Side-chain substitutions in a nanobody modeled against a HARP domain

The target is the HARP domain of the Caenorhabditis elegans SWI/SNF-related matrix-associated actin-dependent regulator of chromatin subfamily A-like protein 1 homolog.

Target sequence: PTSLIKPTIGVKLKLDIGDRIKIEFYPFHSAVIDLIKQVPSRNYDPAKRSWTVASSDHITISNILKNATAVKVELEPLP

Starting nanobody, numbered sequentially along the chain: EVQLLESGGGEVQPGGSLRLSCAASGFTLSSYFESWYRQAPGKQREWVSVIDIDGDTQYAESVKGRFTISRDNAKNTLYLQMSSLRAEDTAVYYCAKDPGGGSYFERYWGQGTLVTVKP

Predicted complex (target, then binder):
């Protein structure tokens, strides 16, 4: 089955207003949403259609993404 | 292929209730975010409610406590239970399939169903 090969997901972290980090990823894979949801400070803003976490969770989200097992994450960290 | 078909709209008195349905085909509802939007005459389409892949829900402030989003995975159907309806709720209501990954990803829309709350 084709599922033996993990898809590669590019993930970019950007500073956002209110001491938040905006998380963007491509291509779509629901496993990334599962990873974001491990961070208690995560928020999905339905009006903006935007995922964020608190800046204080920068290390936490970075480690969760780097250690992902269901997908291969190529992480572009905060500048 | 992907189709969303809204129904259940109609005329209702203020304070009344309606349940909107959105039958989905070509995809499984529980694999995506699904949203309700509405568009009043002369206004931009605005977000009303969302349900995510885990069933977590959010509502626009203007409808909190009055509207409930839900889905029936066996029927692959999304619902919006509306109660305590007001004149300002008059609009065409649309359901949307949203991957939930952010604004980078396009939504798929239904055709809409009209809700009219008589003055």
């Amino acid at each position: 089955p084709t599922s033996l090969i993990k898809p590669t997901i590019g993930v970019k972290l950007k500073l956002d207003i209110g001491d938040r980090i905006k998380i963007e990823f491509y291509p779509f894979h629901s496993a990334v949403i599962d990873l974001i949801k491990q961070v208690p400070s995560r928020n999905y803003d339905p009006a903006k259609r935007s995922w964020t976490v608190a800046s204080s969770d920068h290390i936490t989200i970075s480690n969760i993404l780097k250690n992902a097992t269901a997908v291969k994450v190529e992480l572009e960290p905060l500048p | 292929e992907v189709q969303l078909l809204e129904s259940g709209g109609g005329e209702v008195q203020p304070g009344g209730s309606l349940r909107l349905s959105c039958a989905a085909s070509g995809f499984t509802l529980s694999s995506y975010f699904e949203s309700w939007y509405r568009q009043a005459p002369g206004k931009q389409r605005e977000w009303v409610s969302v349900i995510d892949i885990d069933g977590d829900t959010q509502y626009a402030e203007s409808v909190k406590g009055r509207f409930t989003i839900s889905r029936d995975n066996a029927k692959n159907t999304l619902y919006l239970q509306m109660s305590s309806l007001r004149a300002e709720d008059t609009a065409v209501y649309y359901c949307a399939k949203d991957p939930g990954g952010g604004s980078y990803f396009e939504r798929y829309w239904g055709q809409g169903t009209l809700v009219t709350v008589k003055p």

All structures here are modeled, so every effect on binding is a prediction, not a measurement.

The first mutant of the binder, G100→V, Y104→T and R107→W, is predicted to bind far more weakly than the starting design, which remains the baseline. Originally, the G100 backbone hydrogen-bonds to target W51, while Y104 and R107 rest against target Y26 and R49, respectively. The mutant cannot be placed reliably, so the cause is unresolved.

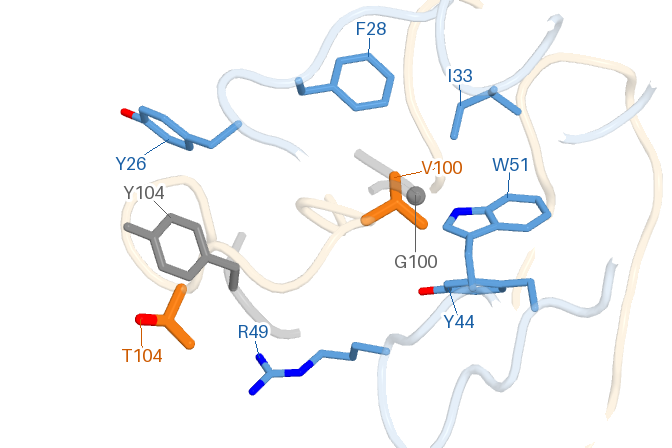
G100→V and Y104→T near target Y26, R49 and W51, with old side chains in gray, new ones in orange and target residues in blue. Here and below, any dashes link polar atoms that lie close in one sampled model; some don't hold up in repeat predictions, and the text doesn't count them.

With P99→E, G101→F and E106→D, predicted binding is about unchanged, and the baseline stands. Where glycine made only glancing contact, binder F101 lies against target F25, F28, Y44, R49 and W51. Losses elsewhere, including the salt bridge from binder D56 to target K37, may offset this gain.

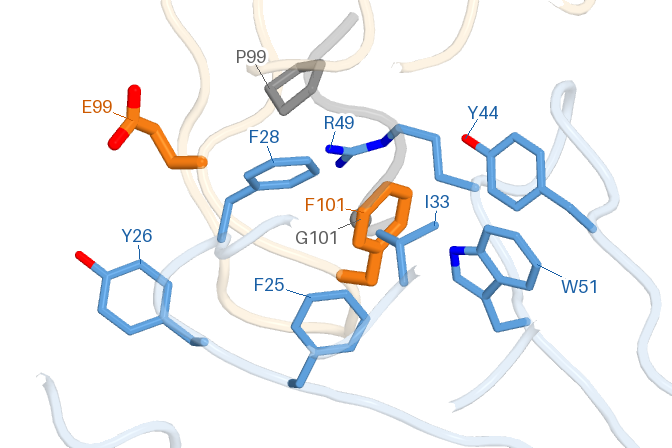
G101→F and P99→E with target F25, F28, Y44 and W51.

The mutant I53→H, P99→E and Y104→D is predicted to bind more tightly and becomes the baseline. In CDR2, I53 only grazed the target helix, whereas H53 sits against its S30 and I33 and hydrogen-bonds to its D34. In CDR3, D104 trades contact with target Y26 for a salt bridge to target R49. Either polar pairing could contribute, but neither is isolated.

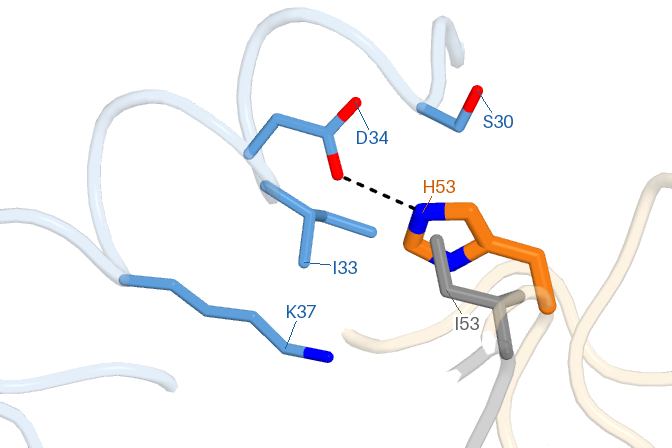
I53→H beside target S30, I33 and D34.

Together, D56→Y, Q58→S and D98→E are predicted to weaken binding slightly and are not kept. Tyrosine cannot supply the charge that paired with target K37, and the short serine loses glutamine's hydrogen bond to the target Y44 backbone and most contact with target P46. Binder E98 preserves the salt bridge to target R49, making it a less likely cause.

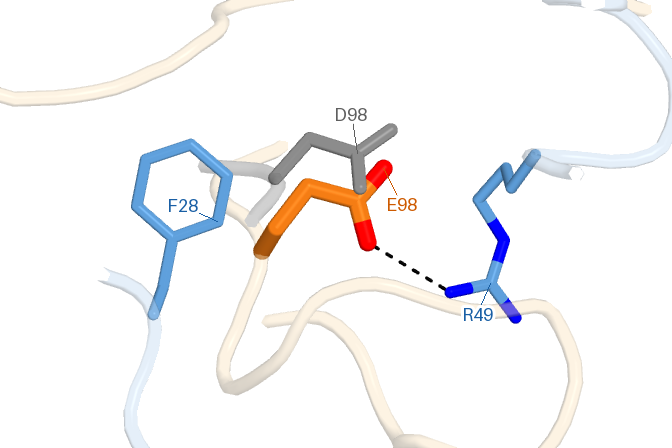
D98→E near target F28 and R49, with the old binder laid onto the new pose.

The combination D98→I, G101→F and S103→G is predicted to be harmless but no real improvement, leaving the baseline in place. Binder F101 again settles among the target's aromatic residues, while I98 touches target R49 without pairing with its charge. Added packing and a lost salt bridge may roughly cancel.

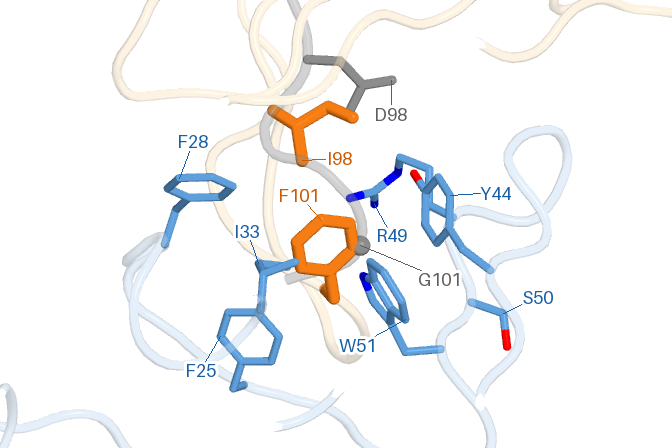
G101→F and D98→I with target F25, F28, R49 and W51.

Introducing S31→L, E99→F and G100→W is predicted to destabilize the complex severely, and the mutant is discarded. In the baseline, E99 leans on target F28 and the G100 backbone bonds to target W51; the mutant has no dependable placement. Both mutants that replace G100 share this fate, suggesting that the loop needs glycine's small size or flexibility, although neither changes it alone.

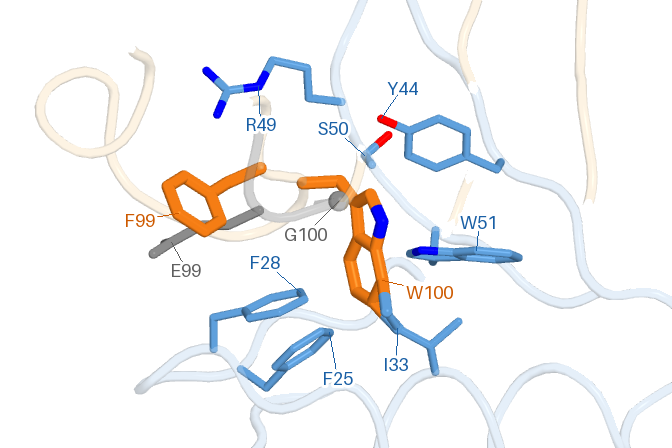
G100→W and E99→F with target F28, Y44 and W51.

Predicted binding is much weaker with H53→P, E99→R and S103→G, so the baseline holds. Proline still meets the target helix but cannot reproduce histidine's hydrogen bond to target D34. Arginine reverses the charge at position 99, in a loop that runs past the positive target R49. Either change could be costly.

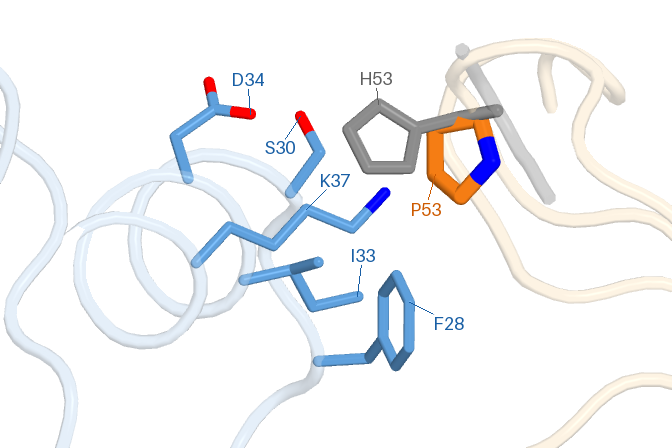
H53→P beside target F28, S30, I33 and D34.

The substitutions D98→E, G101→F and E106→D are predicted to stabilize the complex and are carried forward. Unlike the glycine it replaces, F101 nestles against target F25, F28, I33, Y44 and W51, and its backbone hydrogen-bonds to that of F25. Binder E98 retains the salt bridge to target R49, and position 106 makes no lasting contact before or after. The ring may pay off here because the surrounding salt bridges survive, whereas each earlier F101 mutant gave up a charge pairing.

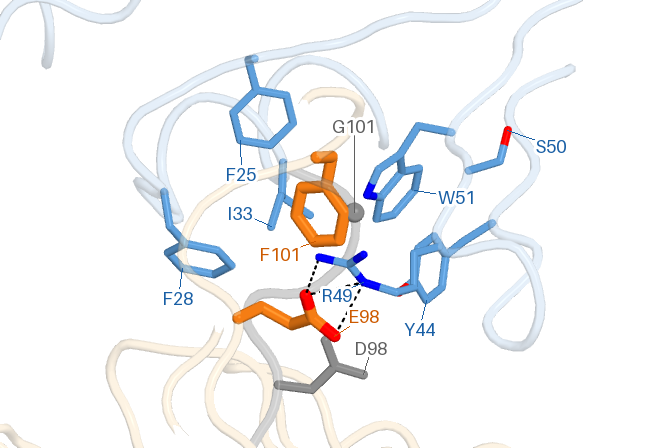
G101→F and D98→E with target F25, F28, Y44, R49 and W51.

The mutant S31→H, Q58→F and F101→Q is predicted to bind more weakly and is set aside. Q101 keeps the backbone bond to target F25 and hydrogen-bonds to target W51, but no longer covers target I33 and Y44, a patch that probably prefers a nonpolar partner. Binder F58 shifts toward target Y44, and both it and binder V50 lose their packing against target P46.

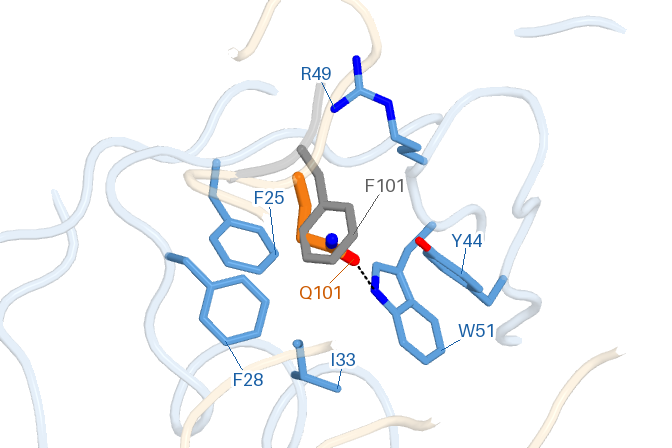
F101→Q among target F25, F28, I33, Y44 and W51.

Combining F33→Y, H53→I and E98→D is predicted to be harmful, and the baseline is retained. Binder Y33 keeps the same neighbors as phenylalanine, but I53 loses target I33 and the hydrogen bond to target D34. Nearby, binder D52 and D56 lose their salt bridges to target K37, suggesting a poorer fit along the helix. The shorter D98 still pairs with target R49 but no longer lies against it.

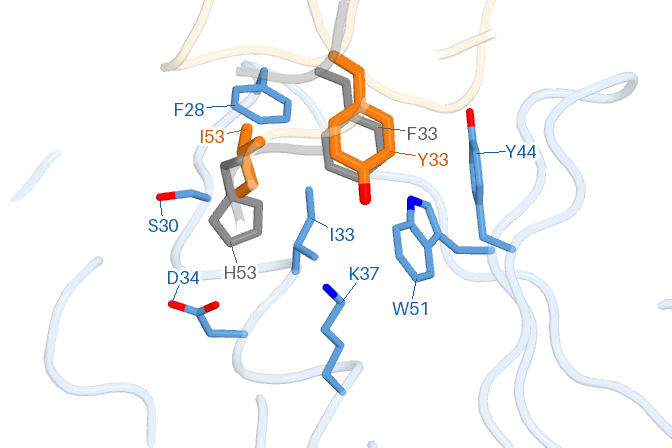
F33→Y and H53→I with target I33, D34, K37 and Y44.

With Y32→I, Q58→Y and F101→W, predicted binding is far weaker, and none is adopted. I32 still touches target F28, and Y58 adds contact with target Y44. W101 reaches target R49 but loses target I33, while binder F33 parts from target W51 and binder V50 from target P46. The larger side chains may be displacing their neighbors.

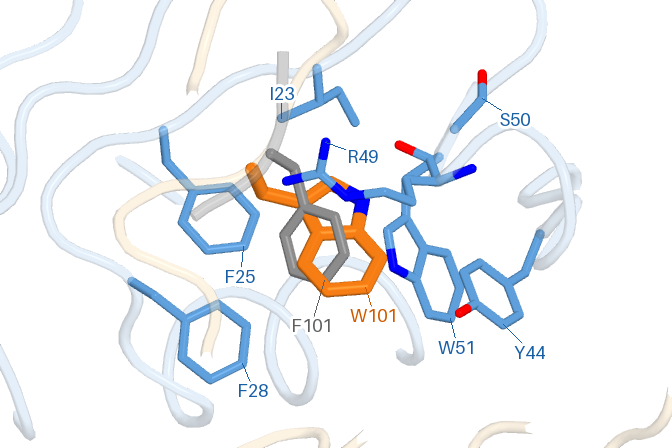
F101→W among target F25, F28, Y44, R49 and W51.

The set Q58→Y, E98→D and F105→K is predicted to weaken binding greatly and is dropped. Lysine gives up phenylalanine's contact with target Y26, and D98 again keeps only its charge pairing with target R49. The backbone bonds from binder E99 to target F28 and from binder F101 to target F25 also disappear, suggesting that CDR3 slips out of position.

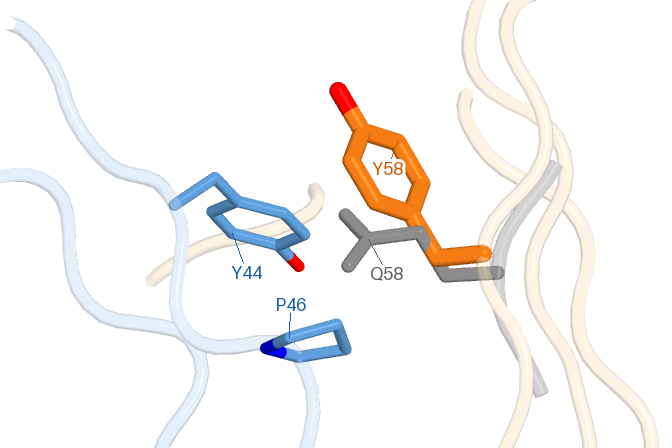
Q58→Y beside target Y44 and P46.

The mutant D54→F, Q58→E and F101→W is predicted to bind much more weakly, so the baseline is unchanged. It removes an acid paired with target K37, puts a charge where glutamine met target P46, and enlarges the ring that faced the target's aromatic patch. Its placement is too uncertain for contacts to show which matters most.

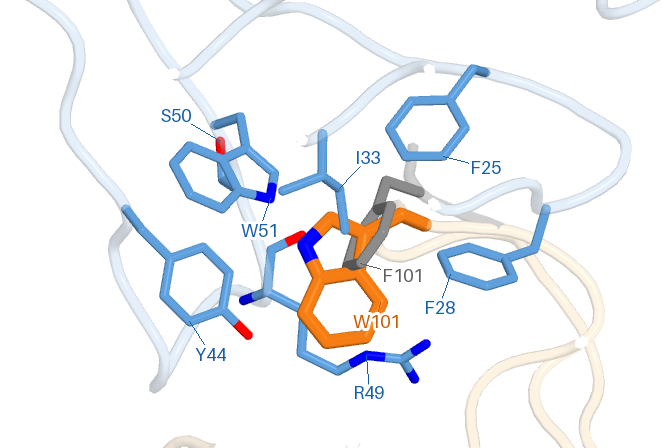
F101→W with target F25, F28, I33, Y44 and W51.

Together, L29→I, S31→D and S103→N are predicted to be slightly helpful and enter the baseline. Binder position 29 stays off the interface, position 31 still only brushes target F28 and S30, and N103 gains a faint contact with target R49. These contacts do not explain the small gain.

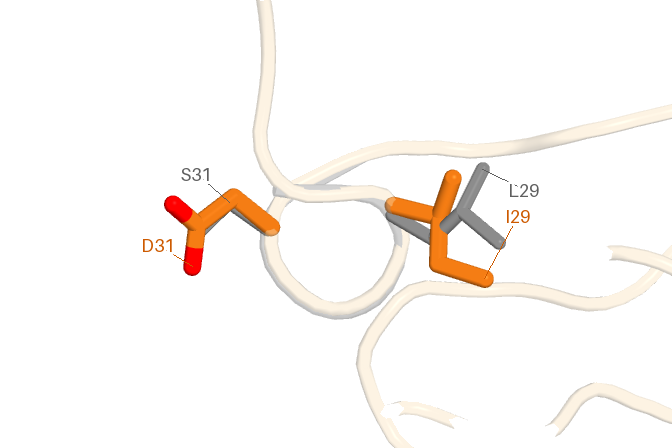
S31→D and L29→I, with no target residue close enough to be drawn.

The substitutions D31→I, G102→R and D104→Q are predicted to strengthen binding slightly and are kept. Glycine 102 only skimmed target E24, whereas arginine lies against target Y26, whose ring suits a long side chain with a flat, cationic tip. Positions 31 and 104 remain marginal, so R102 is a plausible, though unproven, source of the gain.

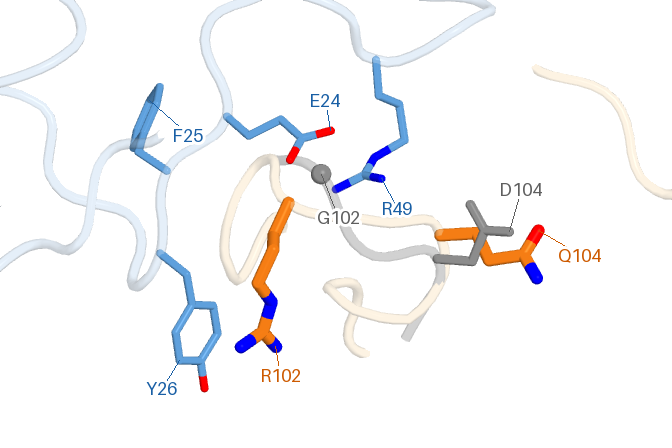
G102→R and D104→Q near target E24, Y26 and R49.

Predicted binding is weaker with Q58→M, R102→L and N103→D, which are not retained. M58 and L102 preserve contact with target P46 and Y26, respectively. D103 exchanges a backbone hydrogen bond to target R49 for salt bridges to target K14 and K22, but sits close to the acidic target E24. Binder D106 also loses target Y26 and R49. Repulsion and lost loop contacts may outweigh the new pairings.

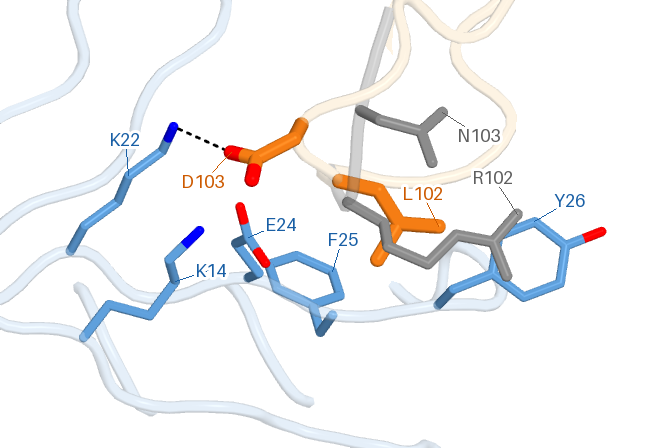
R102→L and N103→D near target K14, K22, E24 and Y26.

The best design is therefore the baseline that emerges from D31→I, G102→R and D104→Q. Relative to the start, it carries L29→I, S31→I, I53→H, D98→E, P99→E, G101→F, G102→R, S103→N, Y104→Q and E106→D. It is predicted to bind far more tightly than the starting nanobody, and its interface is modeled with confidence.

Final sequence: EVQLLESGGGEVQPGGSLRLSCAASGFTISIYFESWYRQAPGKQREWVSVIDHDGDTQYAESVKGRFTISRDNAKNTLYLQMSSLRAEDTAVYYCAKEEGFRNQFDRYWGQGTLVTVKP

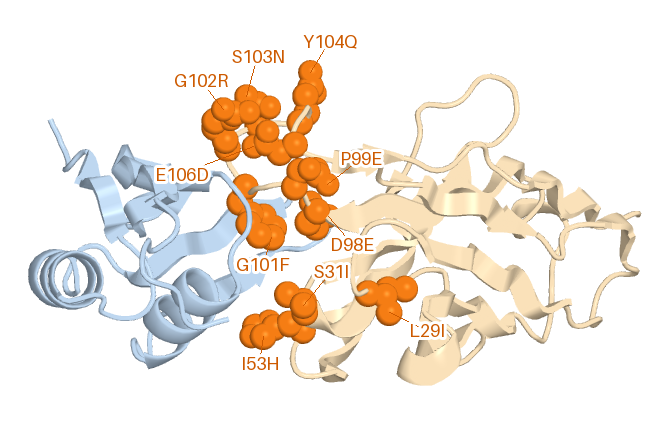
The whole final complex, with the target in pale blue, the binder in pale orange and side chains that differ from the start as orange spheres.

The predictions favor a binder that covers the target's nonpolar patch of F25, F28, I33, Y44 and W51 with phenylalanines at positions 33 and 101 while keeping the polar contacts around it. Along the helix, they favor histidine at binder position 53, hydrogen-bonded to target D34, and acids at 52 and 54 facing target K37. In CDR3, they favor glutamate at 98, which both packs and pairs with target R49, and backbone bonds from positions 99 and 101 to target F28 and F25. Support for arginine at 102, against target Y26, is more tentative. Binder W47, V50 and Q58 complete the interface around target P46.

The predictions disfavor bulky replacements for binder G100, tryptophan or glutamine at 101, nonpolar residues at 53, and substitutions at 58, all of which appear only in designs that fare worse. Because the substitutions come in groups, these preferences are inferences, but they suggest that a new contact helps most when the existing packing and salt bridges survive it.